# A minibinder on the surface of 8-oxo-dGTP diphosphatase

The binder covered a patch of 8-oxo-dGTP diphosphatase from Bacillota where the end of a helix lay beside several strands and loops, mixing hydrophobic, polar and charged side chains. The 69-residue binder met this surface with its first and third helices. All structures and binding effects described here were computed, not measured in a laboratory.

Target sequence: MKFIIKFIHIISKIKWKIIKPITIGVRIILIDNNKILLVKHTYDNYWYLPGGGVKKGESFEEAICRELKEELGIEIDDMNLFGVYNNFSEGKNDNIIIFESENFQMNNKKSIEIEEFKFCEIDDTLKGLSPGTKRRLKEYLEGNKPYFGMW

Starting binder: QSVAMQFAERLLRQVTDPELRAELEAIHRGLQALAADTSVSPEARKKIEINYIFEMQRVRRRMERRAAQ

Folding the sequences together gives this model.
């Protein structure tokens, strides 16, 4: 089983280098009581902002609402644009749109793909954040939106 | 100058609504008092500044909503 999974992963990386698809993802800074929602997936050791990929025929708002409902049972009442980013690392051509909101409903459901989620206080000593997540939280504290640039 | 103070000063340069200006001025005074208070640990200072940043983010969103009206 481990060899098959590693083999599939290697083949996917080769496919990405040859095909070079352009992808679009959406993520969101959700705030409750001055804490930010972070998620950890079963396949990774980093903490991330929640979100996922945009499907064909789906608006960015539809994508983030679907992802939050599927992953965490969260229904977002409204949102604002925070920033737009490119990620070209590791041969990717990935585009990431970040929203922000303090207005949402939560029913405490969790999908199987999510190992853990928590509302965290933001500070510079938060451990285990992915580098992209850490940069977004620093930008949030700076208050200079809208942001655009490299992930 | 702290990130929180820079944010407050930036919003004060932008605000036109008197109610929101008064809220930002109160936050700015709180940040000034915090900066002058040598009894506050660095850890506590950062937490208080972050709480002010969340307040300012809420004021900014209200500024944006009123500008859209």
């Amino acid at each position: 089983m481990k060899f098959i999974i590693k083999f599939i992963h290697i083949i996917s990386k080769i496919k990405w280098k040859i095909i070079k698809p352009i992808t679009i993802g959406v993520r969101i800074i959700l705030i409750d009581n001055n804490k930010i929602l972070l998620v950890k997936h079963t396949y990774d050791n980093y903490w991330y902002l929640p979100g996922g990929g945009v499907k064909k025929g789906e608006s960015f708002e539809e994508a983030i609402c679907r992802e939050l409902k599927e992953e965490l049972g969260i229904e977002i009442d409204d949102m604002n644009l925070f920033g737009v980013y490119n990620n070209f690392s590791e041969g990717k051509n990935d585009n990431i749109i970040i929203f922000e909101s303090e207005n949402f409903q939560m029913n405490n459901k969790k999908s199987i793909e999510i190992e853990e989620f928590k509302f965290c206080e933001i500070d510079d000593t938060l451990k285990g954040l992915s580098p992209g997540t850490k940069r977004r939280l620093k930008e949030y504290l700076e208050g200079n939106k809208p942001y655009f640039g490299m992930w | 100058q702290s990130v929180a103070m820079q944010f407050a000063e930036r919003l004060l340069r932008q605000v036109t609504d008197p109610e929101l200006r008064a809220e930002l001025e109160a936050i700015h005074r709180g940040l000034q008092a915090l900066a002058a208070d040598t009894s506050v640990s660095p850890e506590a200072r950062k937490k208080i500044e972050i709480n002010y940043i969340f307040e300012m983010q809420r004021v900014r969103r209200r500024m944006e909503r009123r500008a859209a009206q």

Each trial mutated the working design, meaning the best binder so far, and mutations were carried forward only where stated.

## The strands and loops facing helix 3

Trial 1 made R58W. Binder R58 had hydrogen-bonded to target N34 and formed a salt bridge with target E102. Computed binding fell sharply. No reliable pose emerged, perhaps because a bulky, neutral indole could not replace the charge pairing.

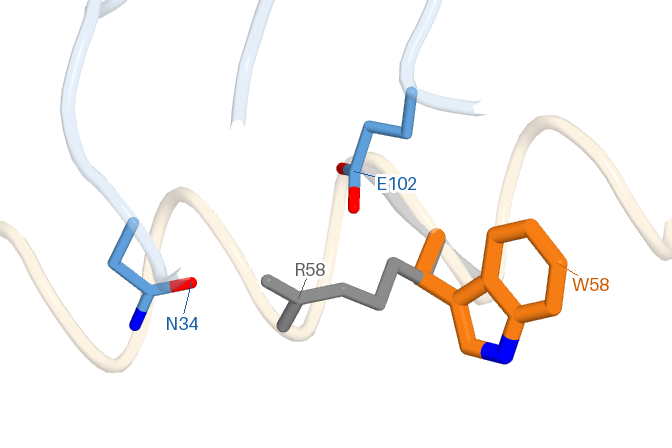
R58W overlaid on the earlier pose, with the old side chain gray, the new one orange, and target residues N34 and E102 blue. Dashes in these pictures mark polar contacts in a single prediction; only those that persist from model to model count as bonds in the text.

Trial 2 combined N51D and R58S, changing residues that both hydrogen-bonded to target N34. The pair came out far behind in the prediction. The binder could not be placed with confidence. Losing a cation and adding an acid may have suited the area around target E102 poorly, though neither mutation was tested alone.

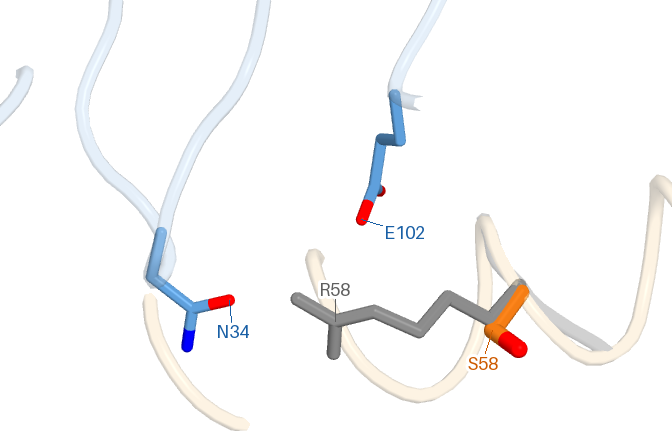
R58S overlaid on the earlier pose, near target N34 and E102.

Trial 3 introduced V3L, A26E, N51Q and Q57K. V3 had touched target E142, A26 had no steady partner, N51 had bonded to target N34, and Q57 to the backbone of target Y140. The result was a poorer predicted binder. L3 and K57 preserved the old contacts, while E26 and Q51 held none. Binder R60 and R61 lost their salt bridges to target E100, and R58 its packing on target E102, which may together explain the decline.

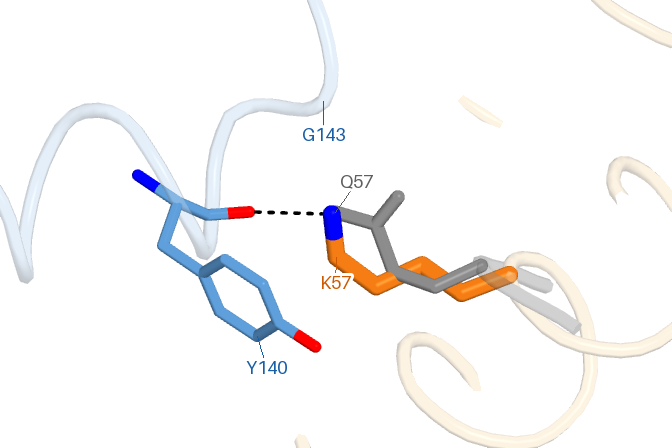
Q57K beside target Y140 and G143.

## The hydrophobic patch around target Y140 and L141

Trial 4, F54A, removed a ring that had rested against target I31, N34, I36 and Y140. This was expected to hurt binding greatly. The prediction found no dependable pose, probably because a methyl group left much of that largely nonpolar surface uncovered.

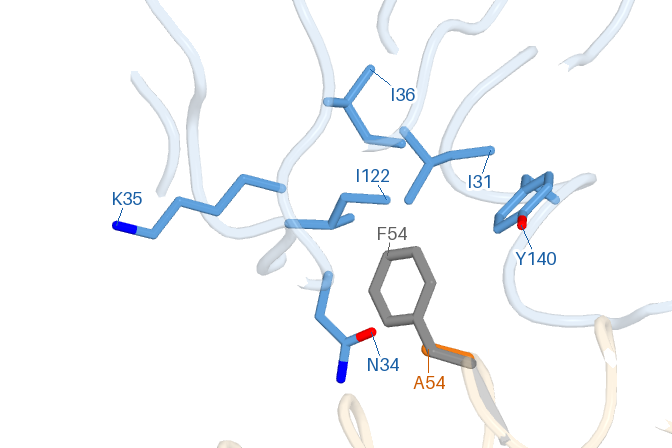
F54A overlaid on the earlier pose, among target I31, N34, K35, I36, I122 and Y140.

In trial 5, Q57N shortened the side chain that lay against target Y140 and bonded to its backbone. Predicted binding dropped steeply. The binder's placement became uncertain, suggesting that an amide held one methylene closer to the helix could no longer reach its partner.

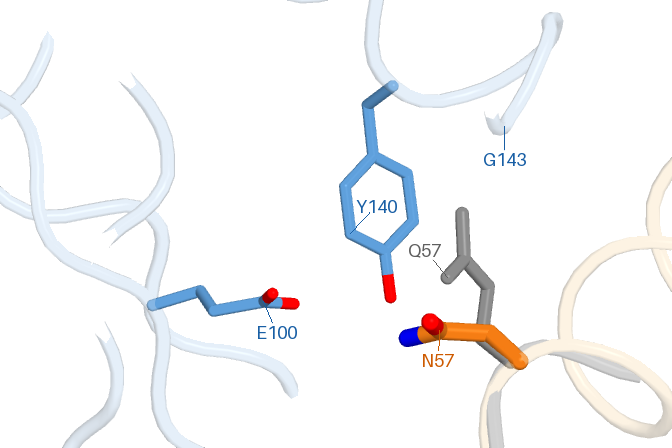
Q57N overlaid on the earlier pose, near target E100, Y140 and G143.

Trial 6 made I50M where isoleucine had leaned on target L141. The variant was a much poorer predicted binder. It had no convincing pose, and the longer, flexible methionine may have fitted less well than a compact, branched side chain.

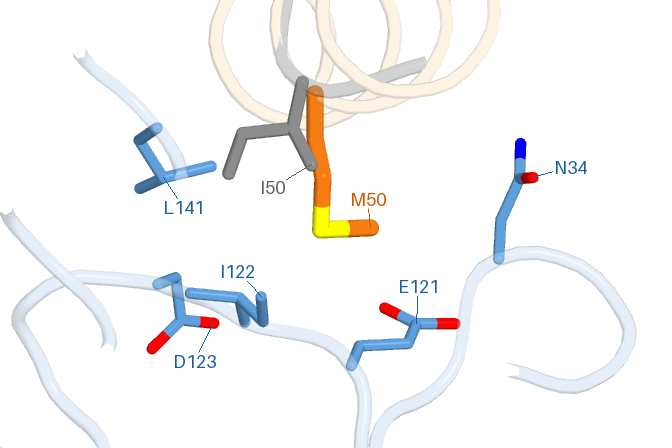
I50M overlaid on the earlier pose, near target N34, I122 and L141.

Trial 7 paired N51Q with I53V, altering a hydrogen-bond partner of target N34 and a packing partner of target L141. The pair came out ahead in the prediction and entered the working design. V53 still met L141, whereas Q51 only grazed N34. These contacts did not explain the gain, and neither mutation could be credited alone.

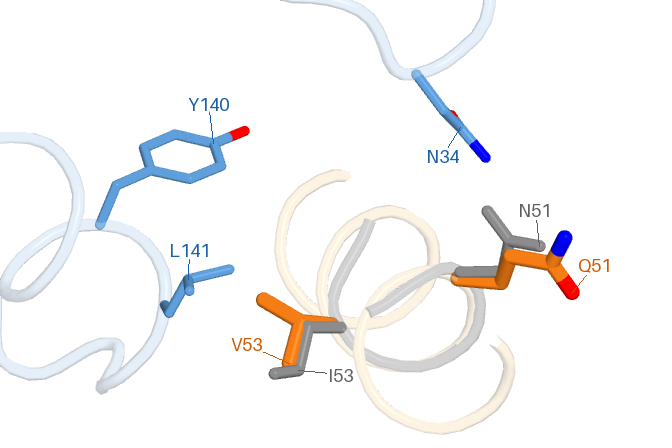
I53V and N51Q with target N34, Y140 and L141.

Trial 8 combined I50V, at the contact with target L141, and Q57R, at the contact with target Y140. Computed binding went down. Both contacts survived, and R57 added a salt bridge to target E100, but binder R61 lost its own bridge there and R58 stopped packing against target E102. The new arginine may have competed with its neighbours, although the smaller valine could also have contributed.

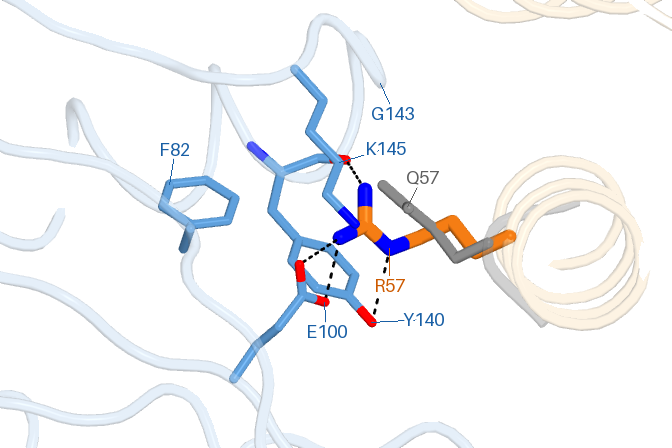
Q57R with target F82, E100, Y140, G143 and K145.

Trial 9 tested M56L, at a helix 3 position with no lasting target contact. It came out far behind in the prediction. Leucine found no steady partner either, so the contacts offered no explanation.

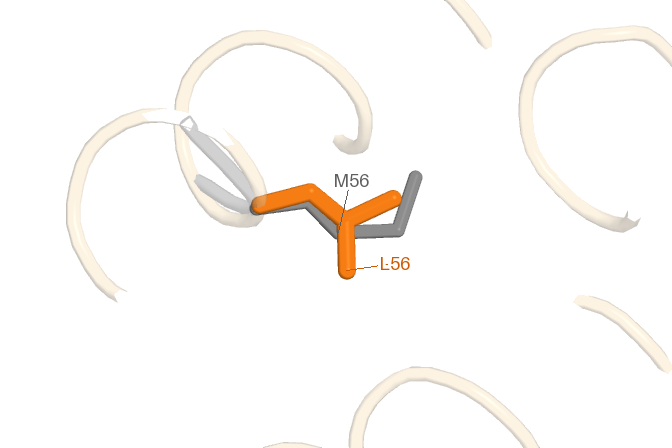
M56L, with no target residue close enough to draw.

Trial 10 made Q57H, replacing the glutamine bonded to the backbone of target Y140. Computed binding went up, and the mutation was kept. Histidine retained both the hydrogen bond and the packing, while binder F54 now also reached target I122. A rigid, mostly neutral ring may have held the bond without upsetting nearby charge pairs.

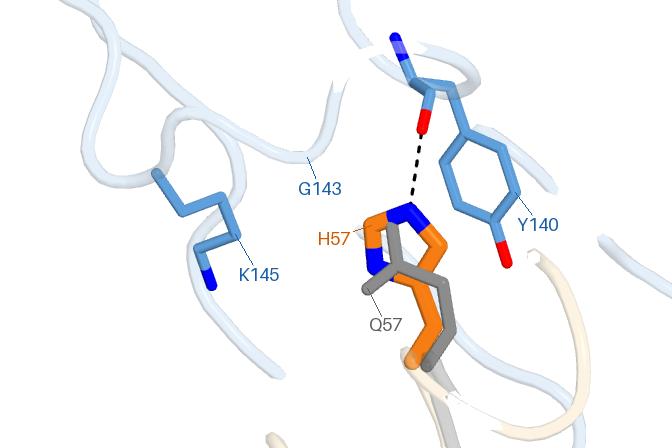
Q57H with target Y140, G143 and K145.

## The polar rim and the patch it borders

Trial 11, R58Q, removed the charge from the residue linking target N34 and E102. The change was expected to hurt considerably. Q58 hydrogen-bonded to E102 but lacked the salt bridge and the N34 bond. Binder R60 also traded its bridge to target E100 for a bond to the backbone of target G143. Polarity alone seemed unable to replace arginine's charge and reach.

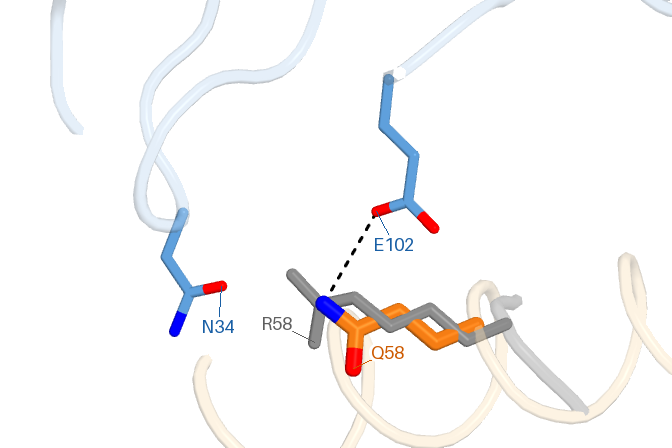
R58Q with target N34 and E102.

Trial 12 made Q6A in helix 1, where glutamine had no persistent contact with the target. Predicted binding was essentially unchanged, and the working design stayed as it was. Alanine likewise had no partner, consistent with a position outside the interface.

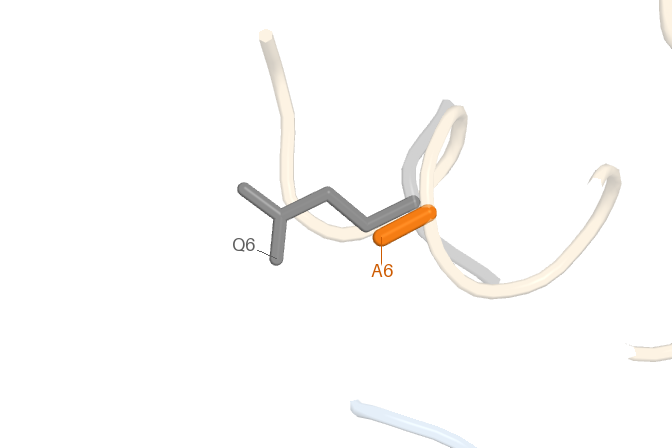
Q6A, with no target residue within drawing distance.

Trial 13 joined K47Q to F54L. In the working design, K47 formed a salt bridge with target E121, and F54 covered the hydrophobic patch. The variant trailed far behind in the prediction. No trustworthy pose was found, which could have reflected the lost charge, the lost aromatic surface or both.

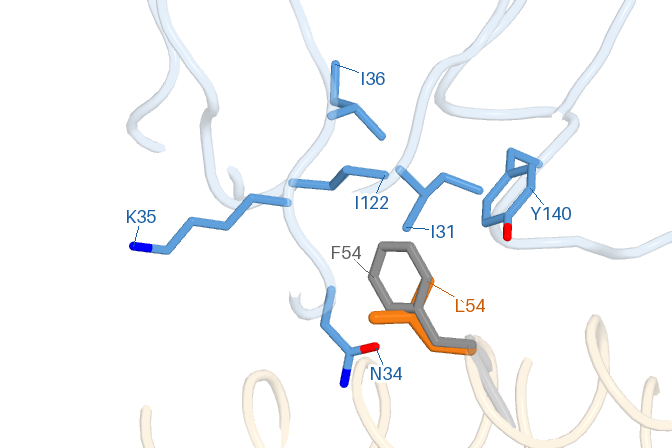
F54L overlaid on the earlier pose, among target I31, N34, K35, I36, I122 and Y140.

Trial 14 combined F7N, R10Q, K46E and F54L. F7 had touched target E142 and G143, R10 had bonded to the E142 backbone, K46 had paired with target D124, and F54 had occupied the patch. Computed binding went down markedly. The binder adopted a different pose, with E46 bridging to target R135 and L54 lying against target D123, D124 and L137. N7 merely brushed target E142, and Q10 had no steady contact. Removing several anchors together probably undid the original fit.

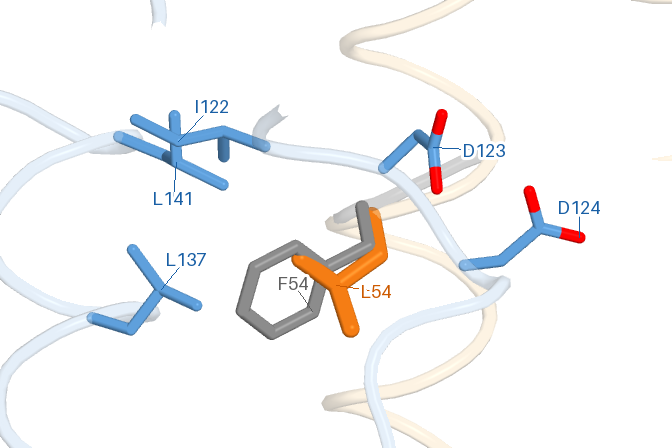
F54L with the old binder overlaid on the new pose, near target I122, D123, D124, L137 and L141.

## The loop from target G143 to K145 and its neighbours

Trial 15 introduced V3P, Q6A, M56L and R60Q. V3 had touched target E142, while Q6 and M56 had no regular partners. R60 had bridged to target E100 but sat near the like charge of target K145. The combination was a better predicted binder, and all four mutations were carried forward.

P3 still touched target E142, and A6 and L56 remained without steady contacts. Q60 and H57 both hydrogen-bonded to target K145, and R10 gained a bond to the backbone of target G143, although R61 lost its packing on target E102. Relief of charge repulsion was a plausible cause, but R60Q was never isolated. M56L had been strongly disfavored alone, so its effect apparently depended on the surrounding sequence.

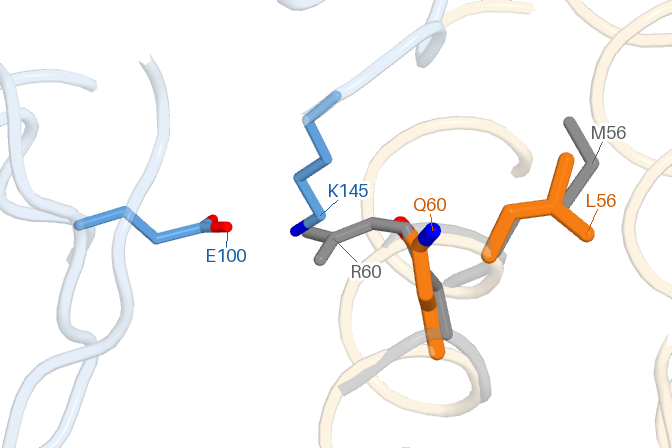
R60Q and M56L with target E100 and K145.

Trial 16 made F7Q, replacing the ring that lay over target G143. This came out behind in the prediction. Q7 still touched G143, binder E64 and R65 gained hydrogen bonds to target N80, and R61 gained packing on target E100. Glycine leaves the backbone exposed, and a flat ring may have covered it better than a flexible amide.

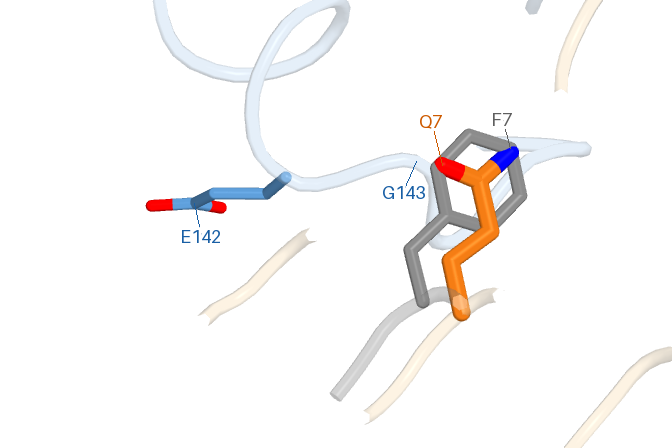
F7Q with target E142 and G143.

Trial 17 paired R58K with R61Q. R58 had engaged target N34 and E102, while R61 had touched target N80 and bridged to target E100 and E102, close to target K145. Predicted binding was far weaker. The binder had no well-defined pose. Lysine kept the charge but lacked arginine's broad hydrogen-bonding group, and glutamine had no charge, so either mutation could have loosened the hold on these acids.

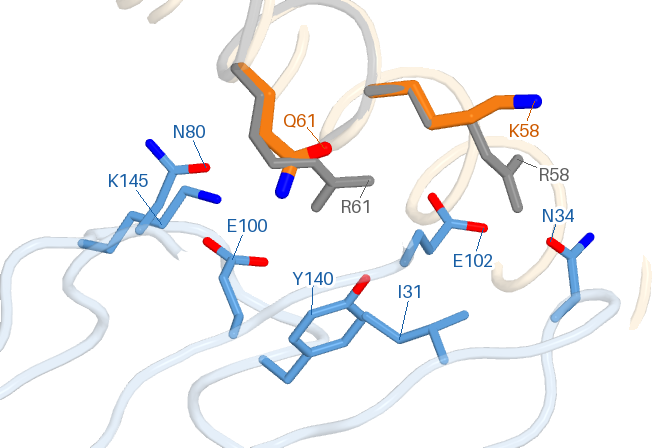
R61Q and R58K overlaid on the earlier pose, near target N34, N80, E100, E102 and K145.

## The interface as a whole

The best design was the one from trial 15, carrying V3P, Q6A, N51Q, I53V, M56L, Q57H and R60Q. It was a far better predicted binder than the starting design. Its interface was modelled with confidence and included a hydrogen bond from Q51 to target N34.

Final binder: QSPAMAFAERLLRQVTDPELRAELEAIHRGLQALAADTSVSPEARKKIEIQYVFELHRVQRRMERRAAQ

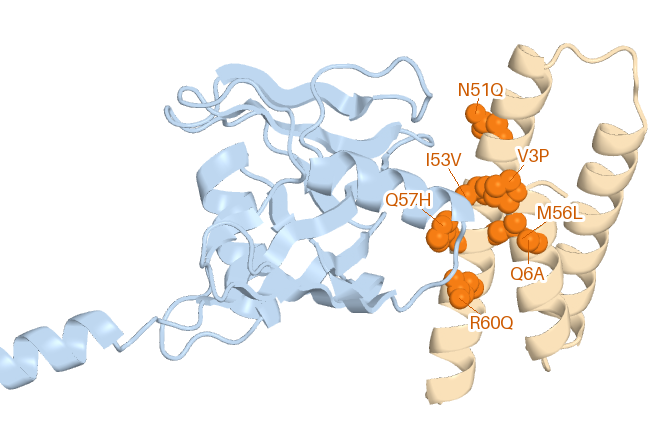
The final complex, with the target pale blue, the binder pale orange, and side chains that differ from the start as orange spheres.

The predictions favored a hydrophobic centre on helix 3, with aromatic F54 against target I31, I36, I122 and Y140, and compact, branched I50 and V53 against target L141. Beside these, binder position 57 did best with histidine bonding to the backbone of target Y140.

Around that centre they favored arginine at binder position 58 for target N34 and E102. The best design also kept R61 opposite target E100 and E102, and K46 opposite target D124, with neutral Q60 beside target K145, though these positions were only changed alongside others. On helix 1, it kept aromatic F7 over target G143 and R10 bonded to the nearby backbone.

The predictions disfavored shrinking F54, replacing R58, and placing methionine at binder position 50, asparagine at 57 or glutamine at 7. Combinations with a positive charge at 57 also fell behind, and in those variants existing salt bridges to target E100 were lost.